The target is the transcriptional regulator MraZ from Bacteroidota: MYQLLGEYPCKIDAKGRLRLPSGLIDQLPSDERDLFVINRGFEGCLNLYPKKVWDEKTVQINKLNEFDLNSRRFKRAFLNGASHLKKDGADRVNLPNGLLEFAGIKGEAVLAAVNDRVEIWSKEQWKSQMEIDPAEFAKLAQATLGNAGKEGSETAPPMT

The starting design is an 83-residue minibinder: SERVGRVLDGLREVLSLSATADPDVARILEEMIEAVNGARSEREFRRAIERYSPRIARAIRDVPSPAERRSYARQFRAILELA

Predicted complex (target, then binder):
């Protein structure tokens, strides 16, 4: 099981190429350093997976209920919105322009390793995310839900 | 509705990320997804959020990896802001 570590400021050139840090590459098995898959993250980042990790995630995603419309929509976005990436001899991968636009990346990014994948953030978005504390998240969730529950939810219209 | 669909998308993403590494987080998310997907009104939707949010927050707190705790917390916060 992967235990990828580190935060790596990176630059993306005018052609959309990102040089993967050697500190990150060196953590991967030698036969898993060339092929990756990238897709959109829910938070507006990008998720970069080693190909083998992506294949394992695909097995899990394919277990979702196919008759549920929201499950089919999620599967389509997760699988069909993804791009295969191949690292070149200079350790670069070419990020599609649509993904850079989605993530708001204009030339500077942060690669943040999370267990078996890498999150890619714009520099600006990463600063915002660094300010969130798990303890503060728990307090915020309790306060927000408590207030909303008190404010007359019983008369709310149907959600459809 | 579009909002409920976006919430479900977020929950399913965290589920896909936690399924093998953090089975307690994944188990609670599966239950939450069922409850949210089955909600027929704003009231039922909010009750599902209220029922499961403390359980997920506790499970995230117990995740051993600081990087994973931070990532799950950020994602779940973003989901709650949609709700």
């Amino acid at each position: 099981m992967y235990q990828l570590l580190g935060e790596y400021p990176c630059k993306i050139d005018a052609k959309g190429r990102l040089r993967l840090p050697s500190g990150l590459i060196d953590q991967l098995p030698s036969d898993e350093r060339d092929l990756f898959v990238i897709n959109r993250g829910f938070e507006g980042c990008l998720n970069l997976y080693p190909k083998k990790v992506w294949d394992e995630k695909t097995v899990q995603i394919n277990k979702l209920n196919e008759f549920d419309l929201n499950s089919r929509r999620f599967k389509r976005a997760f699988l069909n919105g993804a791009s295969h990436l191949k690292k070149d001899g200079a350790d670069r991968v070419n990020l599609p322009n649509g993904l850079l636009e989605f993530a708001g990346i204009k030339g500077e990014a942060v690669l943040a390793a999370v267990n078996d994948r890498v999150e890619i953030w714009s520099k600006e978005q990463w600063k915002s995310q660094m300010e969130i504390d798990p303890a503060e998240f728990a307090k915020l969730a309790q306060a927000t839900l408590g207030n909303a529950g008190k404010e007359g939810s019983e008369t709310a219209p149907p959600m459809t | 509705s579009e909002r409920v669909g976006r919430v479900l998308d977020g929950l399913r993403e965290v589920l896909s990320l936690s399924a093998t590494a953090d089975p307690d987080v994944a188990r609670i998310l599966e239950e939450m997804i069922e409850a949210v997907n089955g909600a027929r009104s704003e009231r039922e939707f909010r009750r599902a959020i209220e029922r499961y949010s403390p359980r997920i927050a506790r499970a995230i707190r117990d995740v051993p990896s600081p990087a994973e705790r931070r990532s799950y917390a950020r994602q779940f916060r973003a989901i709650l802001e949609l709700a």

The site on MraZ combines aromatic residues, including F42, F74 and F137, with charged ones such as E43, K57, R73, R117 and E119. The binder meets it mainly through helices 1 and 4. All structures and rankings here come from computation, and none reflects a measured affinity. Each variant is compared with the parent sequence, meaning the best design up to that point.

## Variant 1: E13F

E13F, in helix 1, is predicted to bind far better. The glutamate lies against target G41, F42 and F74, hydrogen bonding to N47 and the F42 backbone. Phenylalanine gives up those bonds and sits among target F42, F74 and F78. This aromatic cluster probably suits a nonpolar ring better than a carboxylate, which is costly to remove from water. E13F is carried forward.

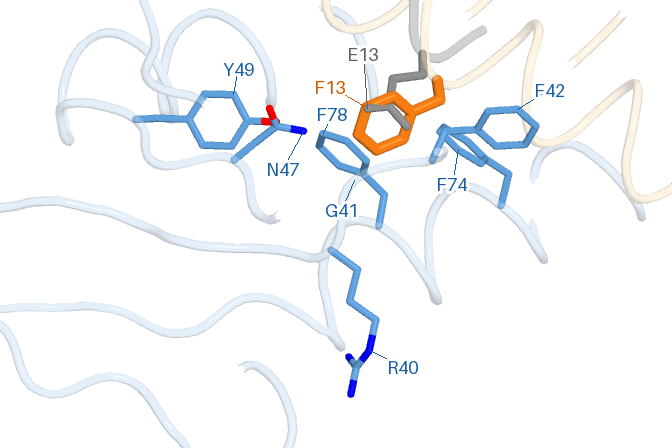
Binder E13F, with the old side chain in gray, the new one in orange, and target residues including F42, F74 and F78 in blue. Dashes in these pictures mark polar contacts in a single prediction; some don't hold up in repeat predictions, and the text doesn't count them.

## Variant 2: A21L

The calculation strongly favors A21L. Alanine, in a binder loop, only grazes target M1 and N115, whereas leucine rests against N115 and D116. Elsewhere, binder T20 gains a hydrogen bond to target K57, and binder E50 and L80 reach target A148 and F137, respectively. The longer side chain appears to fill spare room and help seat the binder. A21L joins the parent sequence.

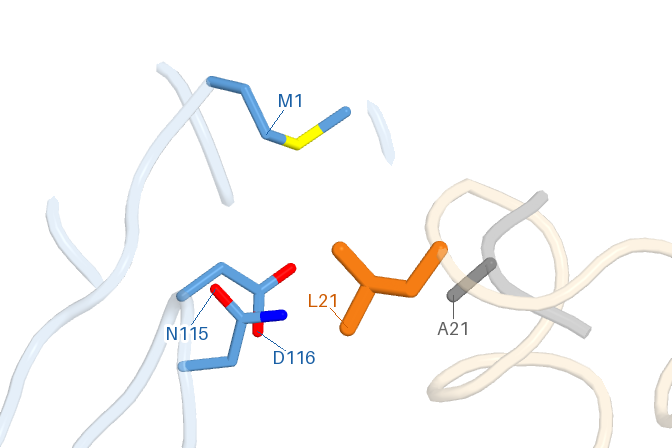
Binder A21L beside target M1, N115 and D116.

## Variant 3: I79E

I79E ranks far worse. The isoleucine in helix 4 contacts target F42, and with glutamate the binder cannot be placed reliably. Trading a hydrocarbon for a charge beside the aromatic ring is a plausible cause, and I79 stays.

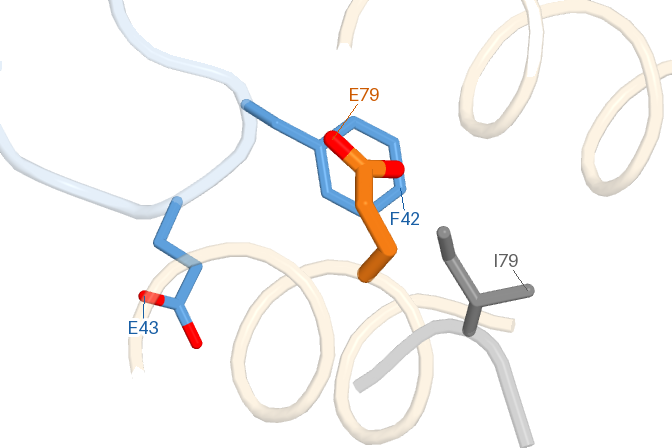
Binder I79E, overlaid on the parent's pose, near target F42 and E43.

## Variant 4: I79L

I79L is computed to be highly unfavorable. Leucine still touches target F42, but the binder shifts. Its D9 meets target F74, its G5 loses a backbone hydrogen bond to target R73, and its S16 leaves target I61 and F78. Since both an isomer and a charged replacement fare badly, position 79 seems to need the shape of isoleucine as well as its hydrophobicity.

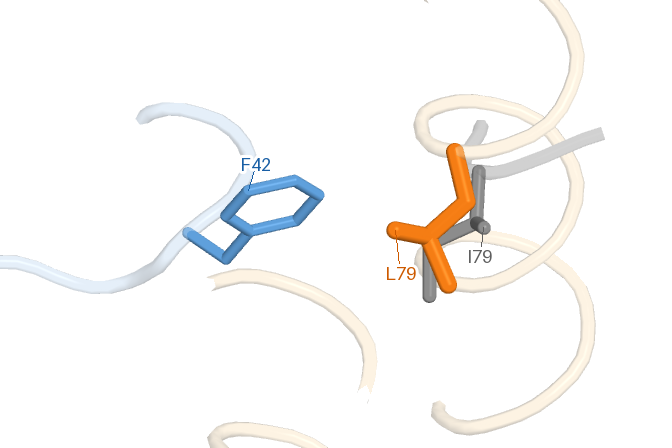
Binder I79L next to target F42.

## Variant 5: Q75F

Q75F, in helix 4, is predicted to destabilize the complex greatly. The glutamine makes only marginal contact with target F42, E43 and R117, yet the variant has no dependable bound arrangement. A rigid ring may not fit beside these partly charged neighbors, although the contacts do not establish this.

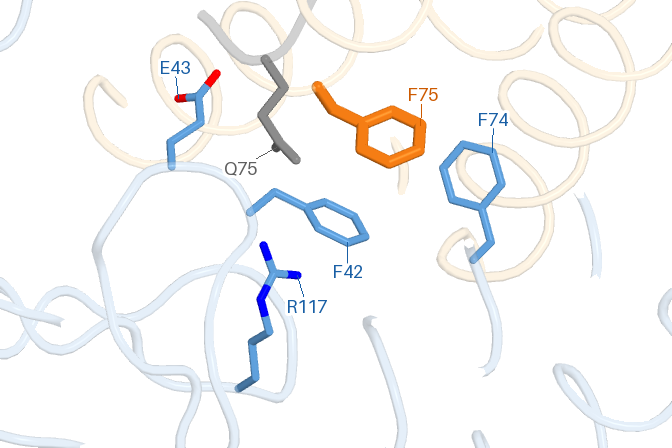
Binder Q75F with target F42, E43, F74 and R117.

## Variant 6: D9R

D9R is disfavored by the calculation. The aspartate in helix 1 forms a salt bridge with target R73; arginine instead lies along R73 and F74, bringing like charges together. Binder G5 loses its bond to target R73, and binder L17 and T20 lose theirs to target K57, which now bonds to the backbone of binder S16. Repulsion and this rearrangement may both contribute.

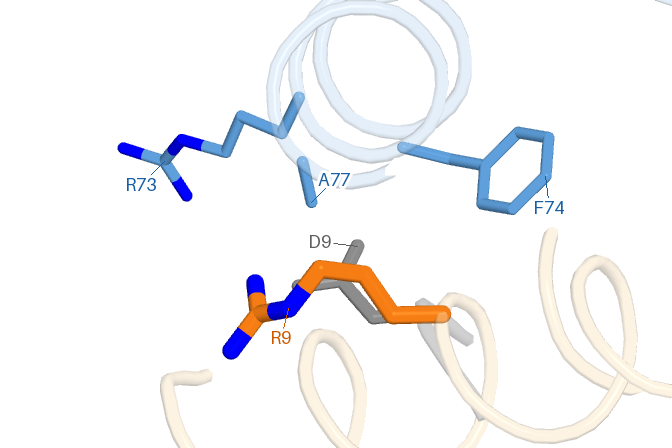
Binder D9R near target R73, F74 and A77.

## Variant 7: R70I

With R70I, the design is predicted to bind far worse. The arginine in helix 4 forms a salt bridge with target E131, and isoleucine offers neither its reach nor its charge. No trustworthy placement emerges for the variant, which suggests that the ion pair helps position the helix.

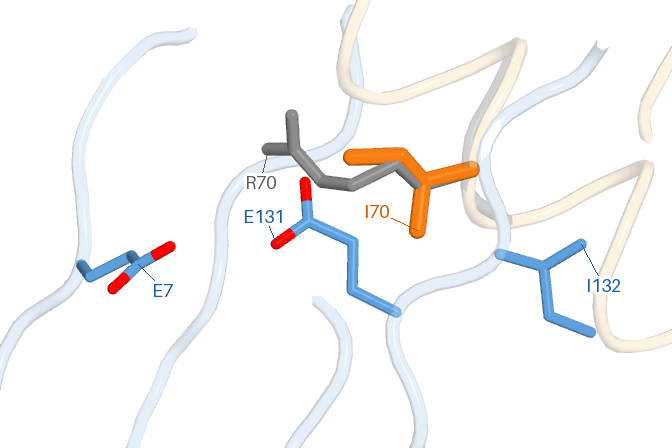
Binder R70I, superimposed on the parent's pose, with target E7, E131 and I132.

## Variant 8: E68T

E68T is strongly disfavored by the calculation. Binder E68, in helix 4, touches and hydrogen bonds to target N115, while threonine leaves the binding mode uncertain. The shorter, neutral side chain may be unable to maintain that interaction.

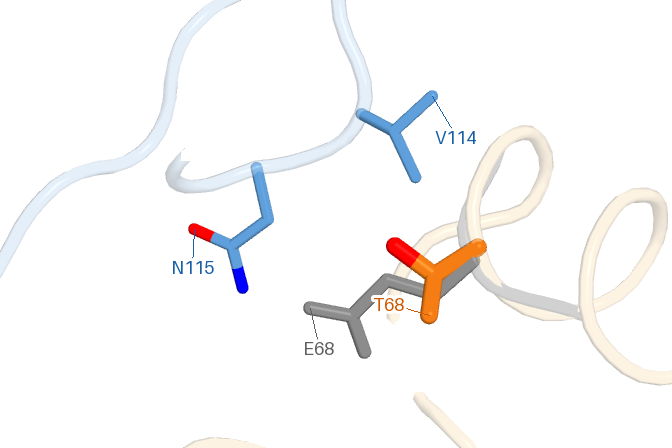
Binder E68T, laid over the parent's pose, beside target V114 and N115.

## Variant 9: E68Q

E68Q ranks worse than the parent sequence. Glutamine leaves target N115 to contact V114 and hydrogen bond to R117, and the bond between binder G5 and target R73 disappears. Glutamine preserves the length of glutamate and costs less than threonine, so both reach and charge probably matter. E68 is retained.

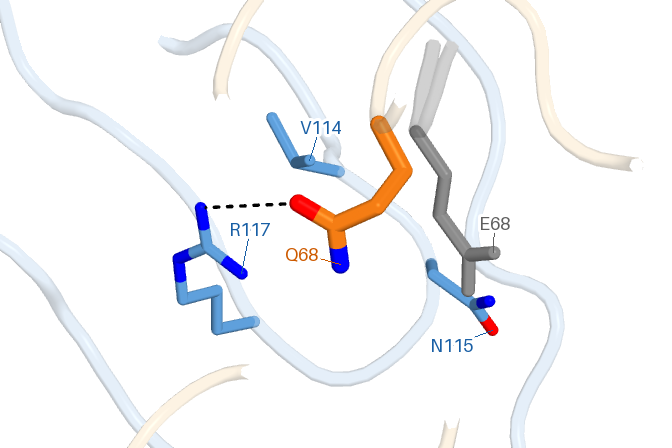
Binder E68Q with target V114, N115 and R117.

## Variant 10: L17W

L17W, in helix 1, is computed to be very unfavorable. Leucine fits against target Y49 and R117 while its backbone hydrogen bonds to K57. Tryptophan touches K57 and R117 but loses Y49 and that bond, and binder T20 also loses its bond to K57. A new backbone bond from binder Q75 to target E43 does not compensate. The indole is probably too bulky here.

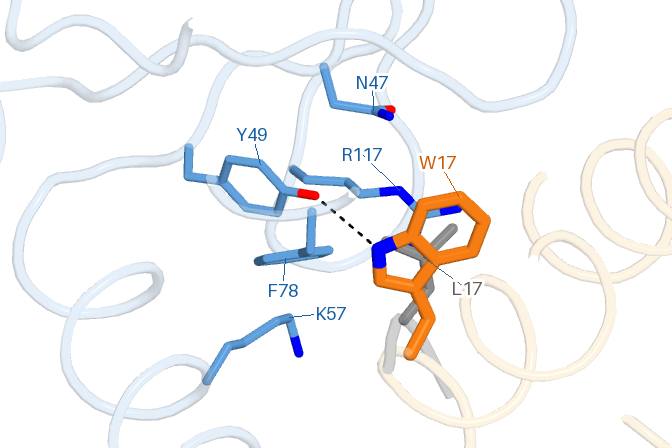
Binder L17W among target residues including Y49, K57 and R117.

## Variant 11: F13W

F13W is predicted to bind worse. Like phenylalanine, tryptophan contacts target F42, F74 and F78, but it misses G41, and binder L17 and T20 lose their hydrogen bonds to target K57. The larger ring seems to be accommodated at the expense of neighboring interactions, and F13 remains.

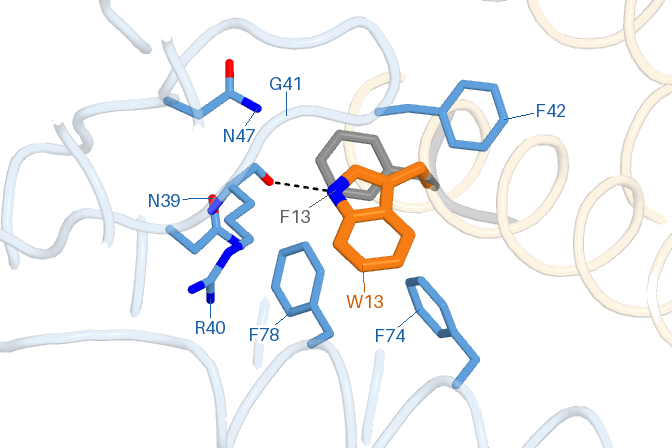
Binder F13W with target G41, F42, F74 and F78.

## Variant 12: A57I

A57I leaves the ranking essentially unchanged. In helix 3, alanine touches target F137 and A138, and isoleucine touches F137 and A141. Binder R74 gains a hydrogen bond to target Q129, while binder R69 and R77 part from target P134 and I132, respectively. Gains and losses may cancel, and the substitution is not kept.

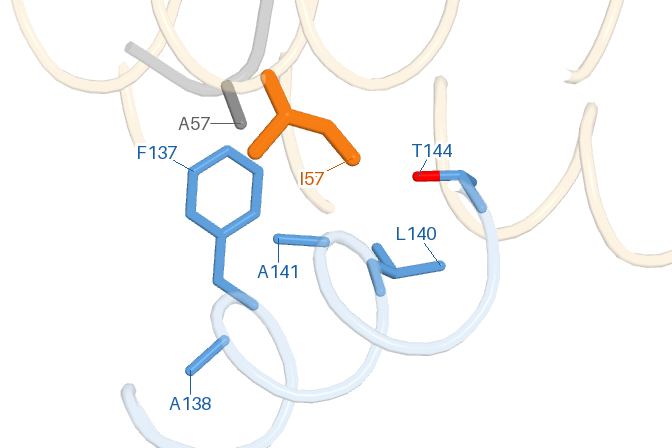
Binder A57I near target F137, A138 and A141.

## Variant 13: D9F

D9F is predicted to stabilize the complex. The salt bridge to target R73 gives way to nonpolar contacts with target F42, F74 and A77. Also lost are hydrogen bonds from binder G5 and N37 to target R73 and N70, respectively, and the contact of binder E50 with target A148. One helical turn from binder F13, the new ring probably covers enough of the aromatic cluster to outweigh these losses, without the charge that arginine brings. D9F enters the parent sequence.

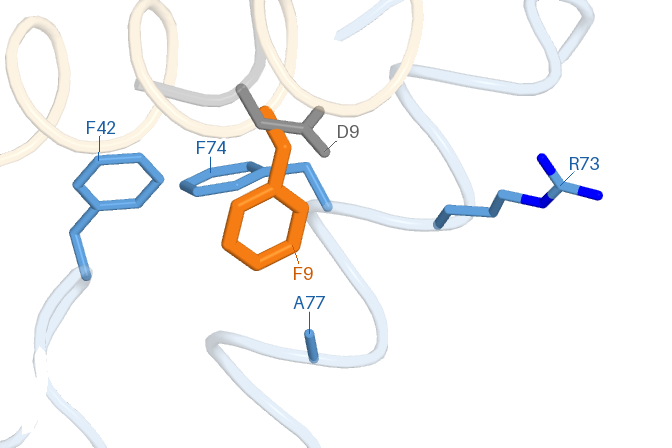
Binder D9F with target F42, R73, F74 and A77.

## Variant 14: L21F

L21F ranks far worse. Phenylalanine keeps the loop's contacts with target N115 and D116 and adds M1 and Q3, while binder T20 and I60 also gain contacts. However, binder S16 separates from target F78, and binder L17 loses target Y49 and its bond to K57. The ring may pry helix 1 from its seat, and L21 is kept.

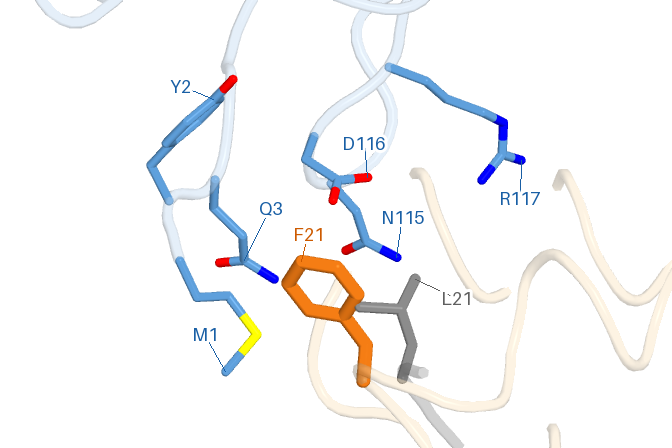
Binder L21F beside target M1, Q3, N115 and D116.

## Variant 15: R12N

R12N is computed to be about neutral. The arginine in helix 1 forms a salt bridge with target D68, hydrogen bonds to S71 and touches F74; asparagine keeps only F74. Binder S16 gains contact with target F74, while binder A57 and F76 lose target F137. The contacts do not explain why these losses are tolerated. The parent sequence is unchanged.

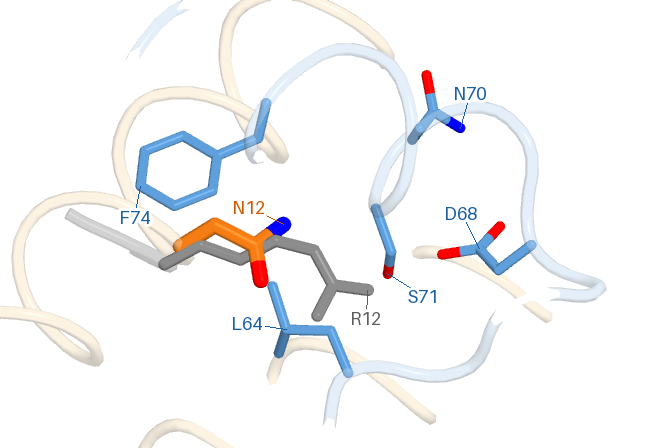
Binder R12N near target D68, S71 and F74.

## The resulting design

The best design carries D9F/E13F/A21L and ranks far better than the start, with a confidently predicted interface: SERVGRVLFGLRFVLSLSATLDPDVARILEEMIEAVNGARSEREFRRAIERYSPRIARAIRDVPSPAERRSYARQFRAILELA

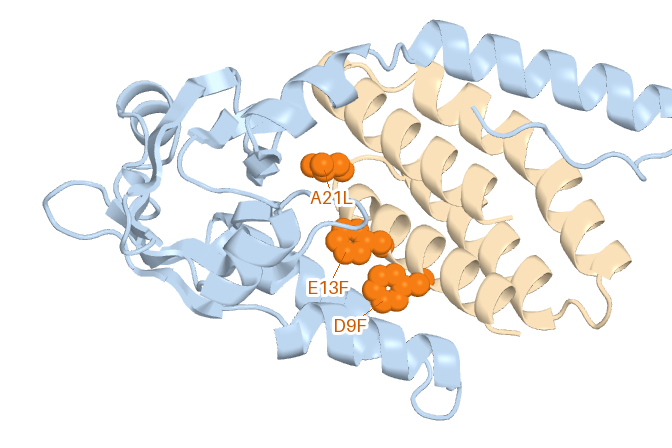
The final complex, with the target in pale blue, the binder in pale orange and the D9F/E13F/A21L side chains as orange spheres.

The predictions favor a binder that covers the aromatic cluster of MraZ, formed by F42, F74 and F78, with phenylalanines at binder positions 9 and 13 and isoleucine at 79. Leucine suits binder position 17, against target Y49 and R117, and position 21, against target N115 and D116. Around these, the favored design keeps charged side chains with specific partners: binder E68 with target N115, and binder R70, which pairs with target E131 in an earlier parent. Binder R74 also bridges to target E43 and E119, though no variant tests it.

The predictions disfavor larger rings at binder positions 13, 17 and 21, phenylalanine at 75, arginine at 9, loss of charge at 68 or 70, and either glutamate or leucine at 79. Positions 12 and 57 each tolerate the one substitution tried. Nonpolar surface appears to help where its size and shape match the target and the rest of the binder stays seated.